Sequence edits to a nanobody against a VapC toxin

The target, a VapC toxin protein from a hydrothermal vent metagenome: MNDVVMLDTNICSYIMRGASQSLKSHLMNARQDSLCISSIVLAEIEYGVAKSPKHQQAVNAFLKMVNIAEFDYSAAKHYGEIRHLLTAQGNIIGSNDLLIAAHSRSYGAVLVTNSMKKFARVPGLQLENWVEPKFIS

The starting nanobody, numbered sequentially along its chain: QVQLQESGGGLVQAGGSLRLSCVASGRPVDEAKNVWFRQAPGKERKFVAAILLLFTEYAESVKGRFTISRDNAKNTVHLQMNSLKPEDTAVYYCHSVELKKGPEYWGKGTQVTVSS

Folding the sequences together gives this model.
Amino acid sequence: MNDVVMLDTNICSYIMRGASQSLKSHLMNARQDSLCISSIVLAEIEYGVAKSPKHQQAVNAFLKMVNIAEFDYSAAKHYGEIRHLLTAQGNIIGSNDLLIAAHSRSYGAVLVTNSMKKFARVPGLQLENWVEPKFIS
Amino acid sequence: QVQLQESGGGLVQAGGSLRLSCVASGRPVDEAKNVWFRQAPGKERKFVAAILLLFTEYAESVKGRFTISRDNAKNTVHLQMNSLKPEDTAVYYCHSVELKKGPEYWGKGTQVTVSS
């Protein structure tokens, strides 16, 4: 069973702002031990704090609720493969996004993002969009 | 170690109000998912309300009548229960879920009895 869910930086921002009813529904029902961010996402969050230190308290509370995965050797191998493939296709995505995608794929994790079109370019990456409402019946 | 202590239960007439409190020790309440559950006699324990960061969620049966909140300075989670009905009669449990790998915690419960 794959319990690991990785969040991209924009999703983390939605969480910290308390935005999106759909996101609330997913987050309130998620097991906390399955929520994870890449250290690359952490770096983007810390840049946001450096620009606006008033966000430090919200960031601290958020970081206590997620696991932080260090970008490691396995993620780097996935990065190399994905970068080569997307470059050859003329379909490259932003550099931090590429690192995040590689990290998520190396974990076999679902990457939660509202940038579905961009990340869909990465083969073998499982994606969900928790910001948009699900059609239930 | 995290310990949770509920208070504020009691006997109240239908239409009345009660305010439950859950005082936590050993961990800040704003760093956990805090949940109220209730259990009527002979029934399964059921979700009532949850608070996590800026998000709140309620069971459909209590929406508009109950409000969950937290007071970080007192390390306390509250459940304000208005317009109480006999079907709200239950033992109410405070529940705290560690945000990372670790144990979850439960209070001992506080009885709420709503007479018609």

All structures and effects on binding described here are computed predictions, not measurements.

1. The binder's L52, in CDR2, packs against target L27, M28 and M65. Is L52F a predicted upgrade over the starting design? Result: No, it's a large downgrade, with no reliable pose. The rigid ring may be too bulky to fit among these hydrophobic helix residues.

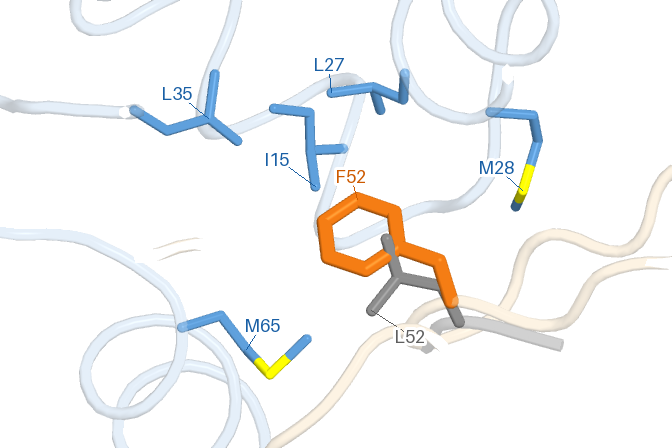
L52F beside target L27, M28 and M65, with the old side chain gray, the new one orange and target residues blue. Dashes in these pictures mark polar contacts in a single prediction; the description keeps to bonds found in a majority of the models.

2. The binder's F55, in CDR2, lies against target I15, G18, K24, L27 and M28. True or false: F55Q strengthens predicted binding. Result: False; it gets weaker, and the binder's placement becomes uncertain. Polar glutamine is probably a poor substitute for a ring on this largely nonpolar patch.

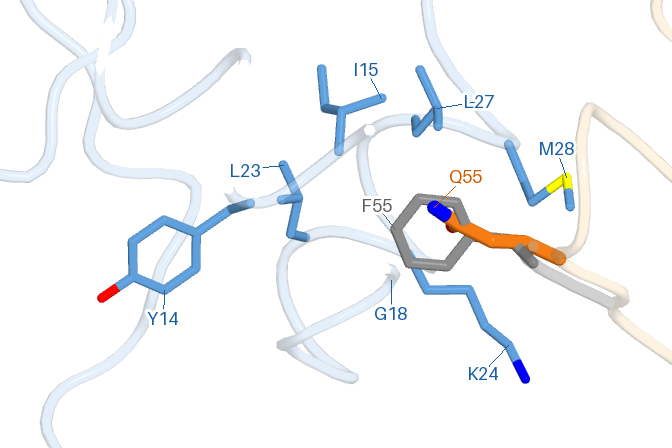
F55Q with target I15, G18, K24, L27 and M28.

3. In CDR3, the binder's L99 touches target M65. Is L99W tolerated without loss of predicted affinity? Result: Yes, with affinity about unchanged, and the edit is not kept. Tryptophan reaches target L27, A30, L35 and M65 and hydrogen-bonds to the backbones of D33 and M65. Binder K101 also meets target D33. There seems to be room for a large ring, but extra contacts do not guarantee a gain.

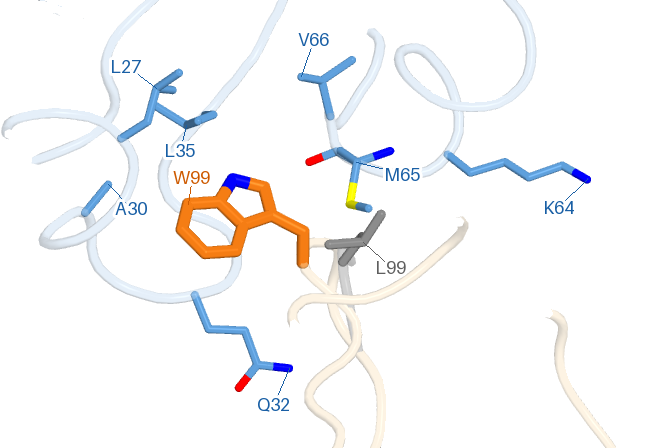
L99W with target L27, A30, L35 and M65.

4. The binder's A50, in CDR2, only grazes target M28. Is A50N an upgrade in predicted binding? Result: No, it's a downgrade, and no dependable pose emerges. A larger, polar side chain may be hard to accommodate beside the methionine.

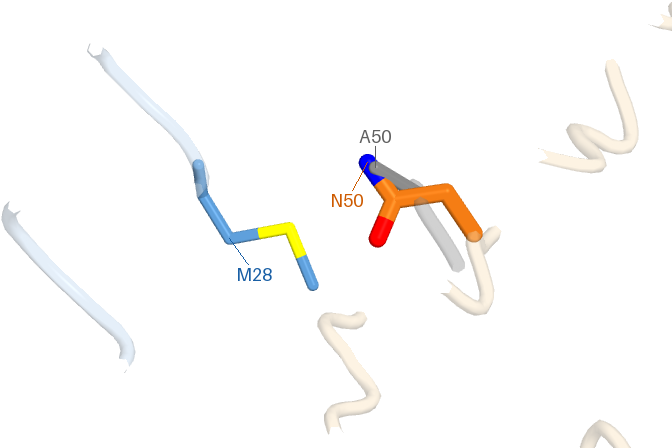
A50N next to target M28.

5. The binder's F55 spans the target patch from I15 to M28. True or false: F55V improves modelled binding. Result: False; binding weakens and the pose is unresolved. Valine is nonpolar but short, so this trial and F55Q together suggest that the site needs size as well as hydrophobicity.

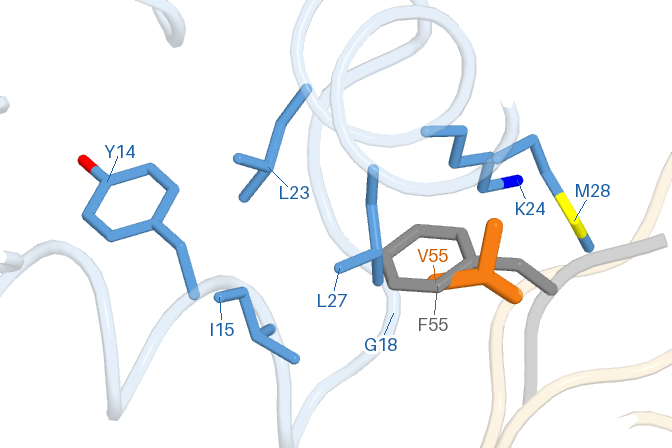
F55V with target I15, G18, K24, L27 and M28.

6. Binder L54 touches target G18, binder L99 touches M65, and binder K100 rests on K64 and V66. Are L54Y, L99S and K100R together tolerated without loss of predicted affinity? Result: No, much affinity is lost, and the complex cannot be modelled with confidence. Serine may give up useful hydrophobic packing, but no edit can be blamed individually.

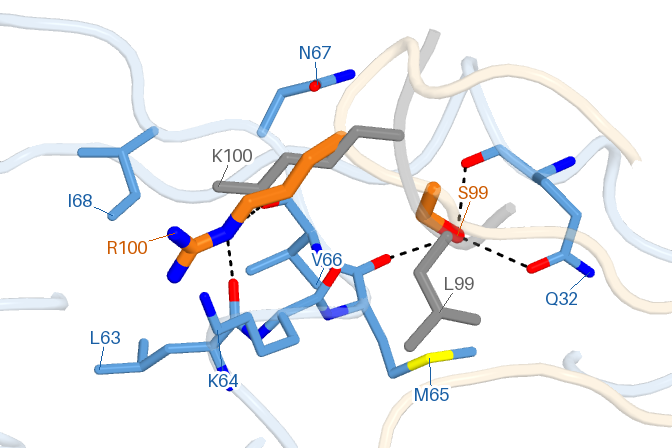
K100R and L99S near target K64, M65 and V66.

7. The binder's E57, in CDR2, leans on target M28. Is E57R a predicted upgrade? Result: No, it's a downgrade, leaving the binder without a settled position. Reversing the charge may bring repulsion from nearby target K24.

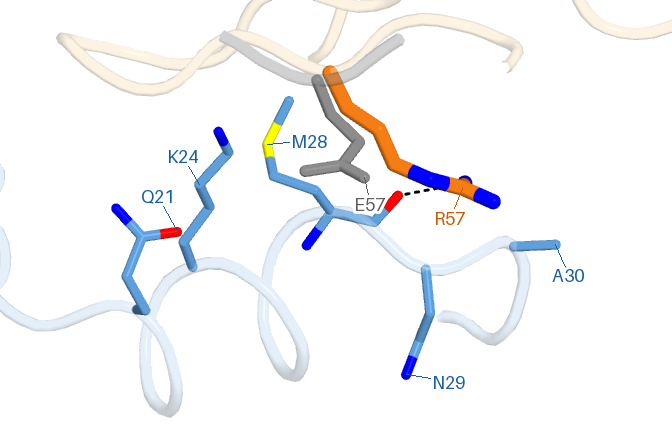
E57R near target K24 and M28.

8. The binder's G102, in CDR3, makes no consistent contact with the target. True or false: G102N strengthens predicted binding. Result: True, by a large margin, and this design becomes the current lead. Asparagine hydrogen-bonds to the backbone of target Q32 and packs against D33. Binder D30 gains a salt bridge to target K64, and binder K100 gains hydrogen bonds to L63 and N67, while binder E57 leaves M28. The new polar anchor probably steadies CDR3 against the target loop.

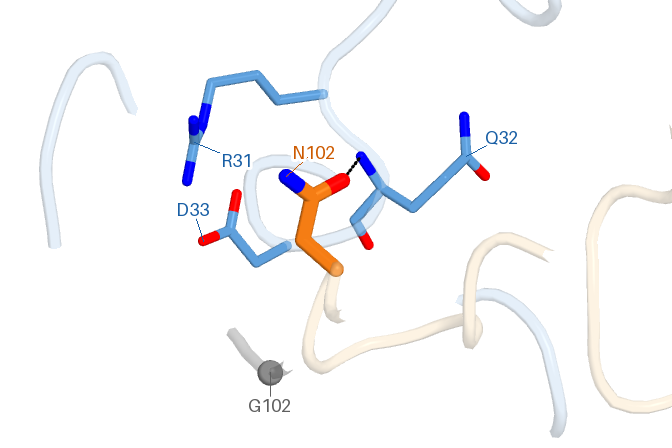
G102N with target R31, Q32 and D33, the old binder laid onto the new pose.

9. Binder K33 hydrogen-bonds to the backbone of target M28, and the backbone of binder T56 bonds to target K24. Binder K100 hydrogen-bonds to target Q32, L63 and N67 and packs along K64 and V66. Are K33F, T56M and K100S together tolerated in the prediction? Result: No, affinity falls sharply, with no trustworthy pose. Losing the reach and bonding of the two lysines is a plausible cause, though the edits are not separated.

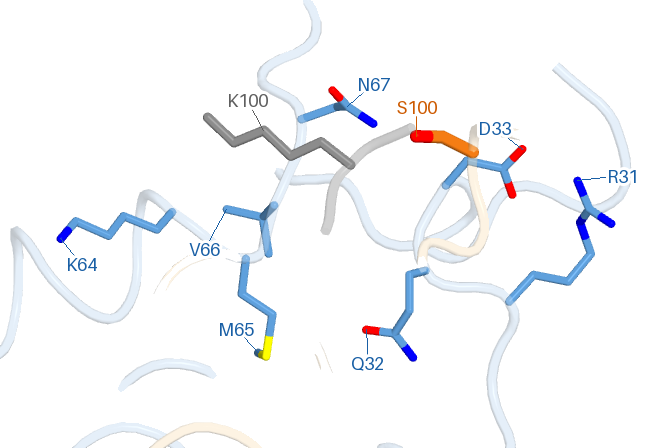
K100S laid onto the earlier design's pose, with target Q32, K64, V66 and N67.

10. In the current lead, binder L99 touches target Q32, K64 and M65. Is L99F an upgrade in predicted binding? Result: Yes, and it is carried forward. Phenylalanine keeps the same partners, and binder E57 gains a salt bridge to target K24. Binder L52 loses target M65, L53 loses A61, and K100 loses its bond to L63. The ring may fill this spot better than leucine. Tryptophan brought no gain in an earlier background, so bulk alone seems insufficient.

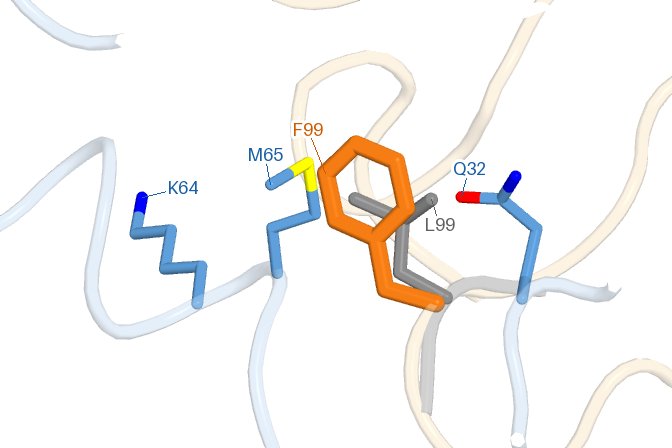
L99F with target Q32, K64 and M65.

11. The binder's T56, in CDR2, hydrogen-bonds through its backbone to target K24. True or false: T56I strengthens modelled binding. Result: False; binding is essentially unchanged, and the current lead stays. The bond persists, and binder K100 regains its bond to target L63. A contact made by the backbone presumably has little need of threonine's hydroxyl.

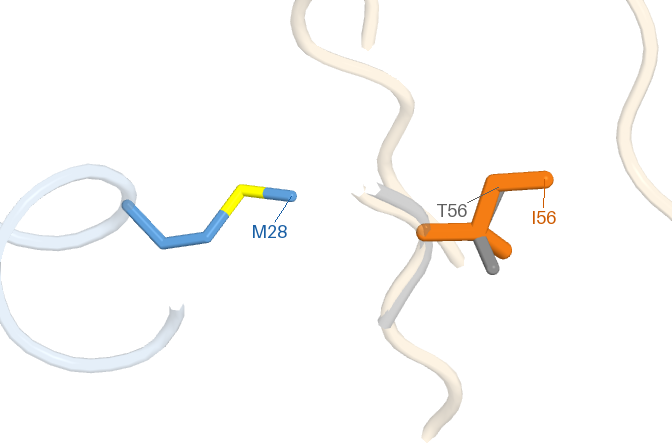
T56I near target M28.

12. Binder L52 touches target M28, and binder L53 touches M65. Binder N102 contacts target Q32 and D33, hydrogen-bonding to the Q32 backbone. Are L52F, L53D and N102H together tolerated without loss of predicted affinity? Result: No, the loss is large and the pose uncertain. L52F was already damaging alone. A charge beside the methionine and the removal of the asparagine could add to the harm, but neither is tested separately.

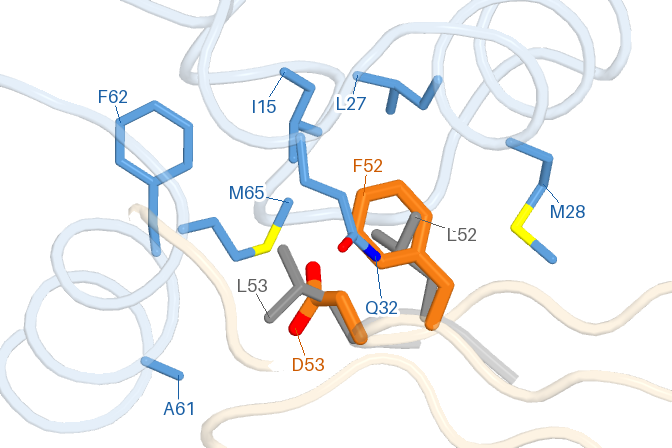
L52F and L53D with target M28, A61, F62 and M65.

13. The binder's E98, in CDR3, only brushes target Q32. Is E98Q a predicted upgrade over the current lead? Result: No, it's a large downgrade. Glutamine makes the same faint contact, but binder V97 leaves target Q32, and binder K100 loses its backbone bonds to Q32 and N67. New contacts from binder E31 to target K64 and from L53 to A61 do not compensate. The charge may help hold CDR3 in shape, which the direct contact cannot show.

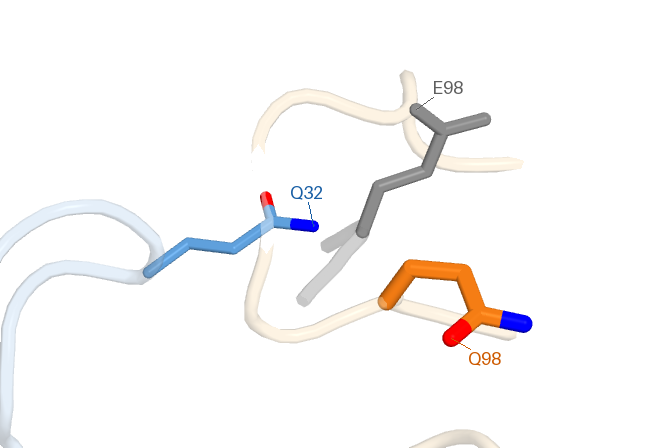
E98Q beside target Q32.

14. The binder's P28, in CDR1, has no regular partner on the target. True or false: P28T improves predicted binding. Result: False; binding gets much weaker. Threonine just reaches target K64, and CDR3 rearranges. Binder E98 and F99 gain backbone bonds to target Q32 and D33 respectively, while F99 leaves K64 and K100 loses its bonds to Q32 and N67. Proline's rigidity may support the neighbouring loops indirectly.

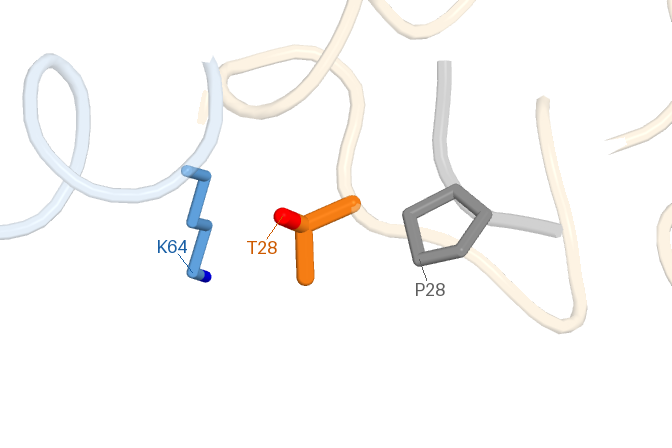
P28T near target K64.

15. The binder's F55 now covers target I15, G18, L23, K24 and L27. Is F55D tolerated without loss of predicted affinity? Result: No, a great deal is lost. Aspartate keeps only K24. Binder A50, L54 and E57 lose their hold on target M28, G18 and K24 respectively, although L52 and L53 regain contacts. Like glutamine and valine, it probably cannot replace the ring's broad nonpolar surface.

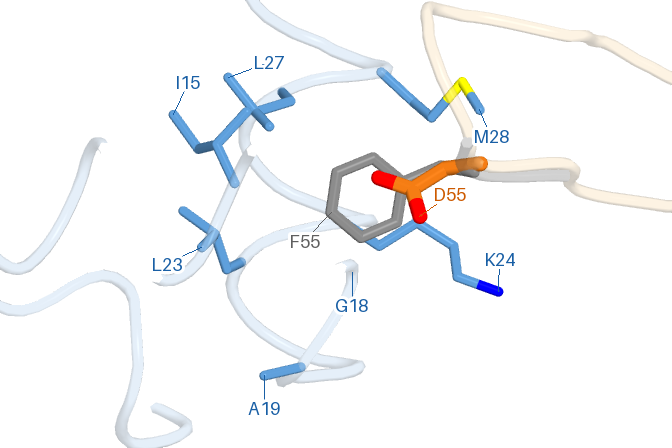
F55D with target I15, G18, L23, K24 and L27.

16. Binder L52 touches target M28, the backbone of binder T56 bonds to target K24, and binder P103 makes no steady contact. Are L52I, T56I and P103E together a predicted upgrade? Result: Yes, and all three are kept. I52 touches both target M28 and M65, I56 retains the backbone bond, and E103 stays out of steady contact. Binder F55 adds target A19, and binder K100 trades its bond to N67 for one to L63. Isoleucine may suit the space between the methionines. T56I alone was neutral, but the gain cannot be assigned to a single edit.

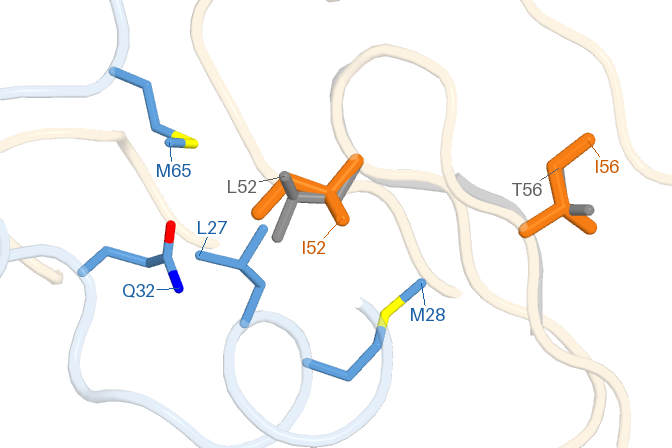
L52I and T56I with target L27, M28 and M65.

The best design overall carries L52I, T56I, L99F, G102N and P103E. It has a confidently modelled interface and is predicted to bind far better than the start.

Its sequence: QVQLQESGGGLVQAGGSLRLSCVASGRPVDEAKNVWFRQAPGKERKFVAAIILLFIEYAESVKGRFTISRDNAKNTVHLQMNSLKPEDTAVYYCHSVEFKKNEEYWGKGTQVTVSS

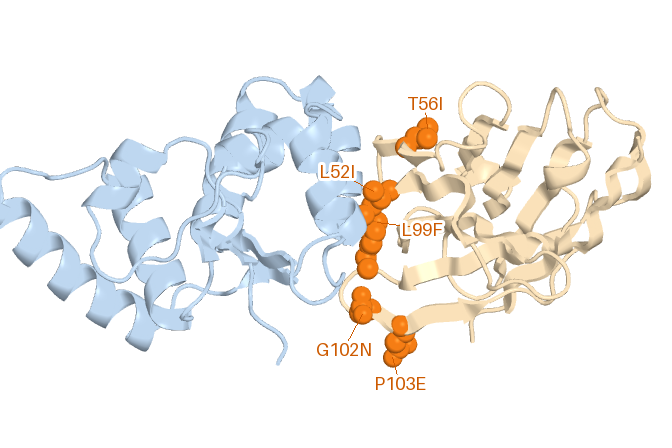
The whole final complex, with the target pale blue, the binder pale orange and the side chains that differ from the start as orange spheres.

Against this target, the predictions favor a hydrophobic CDR2 on the helices. Binder position 55 wants a broad ring such as phenylalanine over target I15, L23 and L27. Position 52 suits leucine or isoleucine beside target M28 and M65, with binder L53 covering A61, F62 and M65. Position 50 does better small, while 56 accepts threonine or isoleucine.

In CDR3, they favor phenylalanine at 99 against target K64 and M65, and asparagine at 102 bonding to the backbone of target Q32. The best design also keeps binder K100 along target residues 63 to 67, binder K33 bonded to target M28, and salt bridges from binder D30 and E57 to target K64 and K24 respectively.

The predictions argue against phenylalanine at binder position 52, asparagine at 50, small or polar residues at 55, and a positive charge at 57. They also favor retaining binder P28 and E98, whose replacement is costly even though they make little or no contact with the target.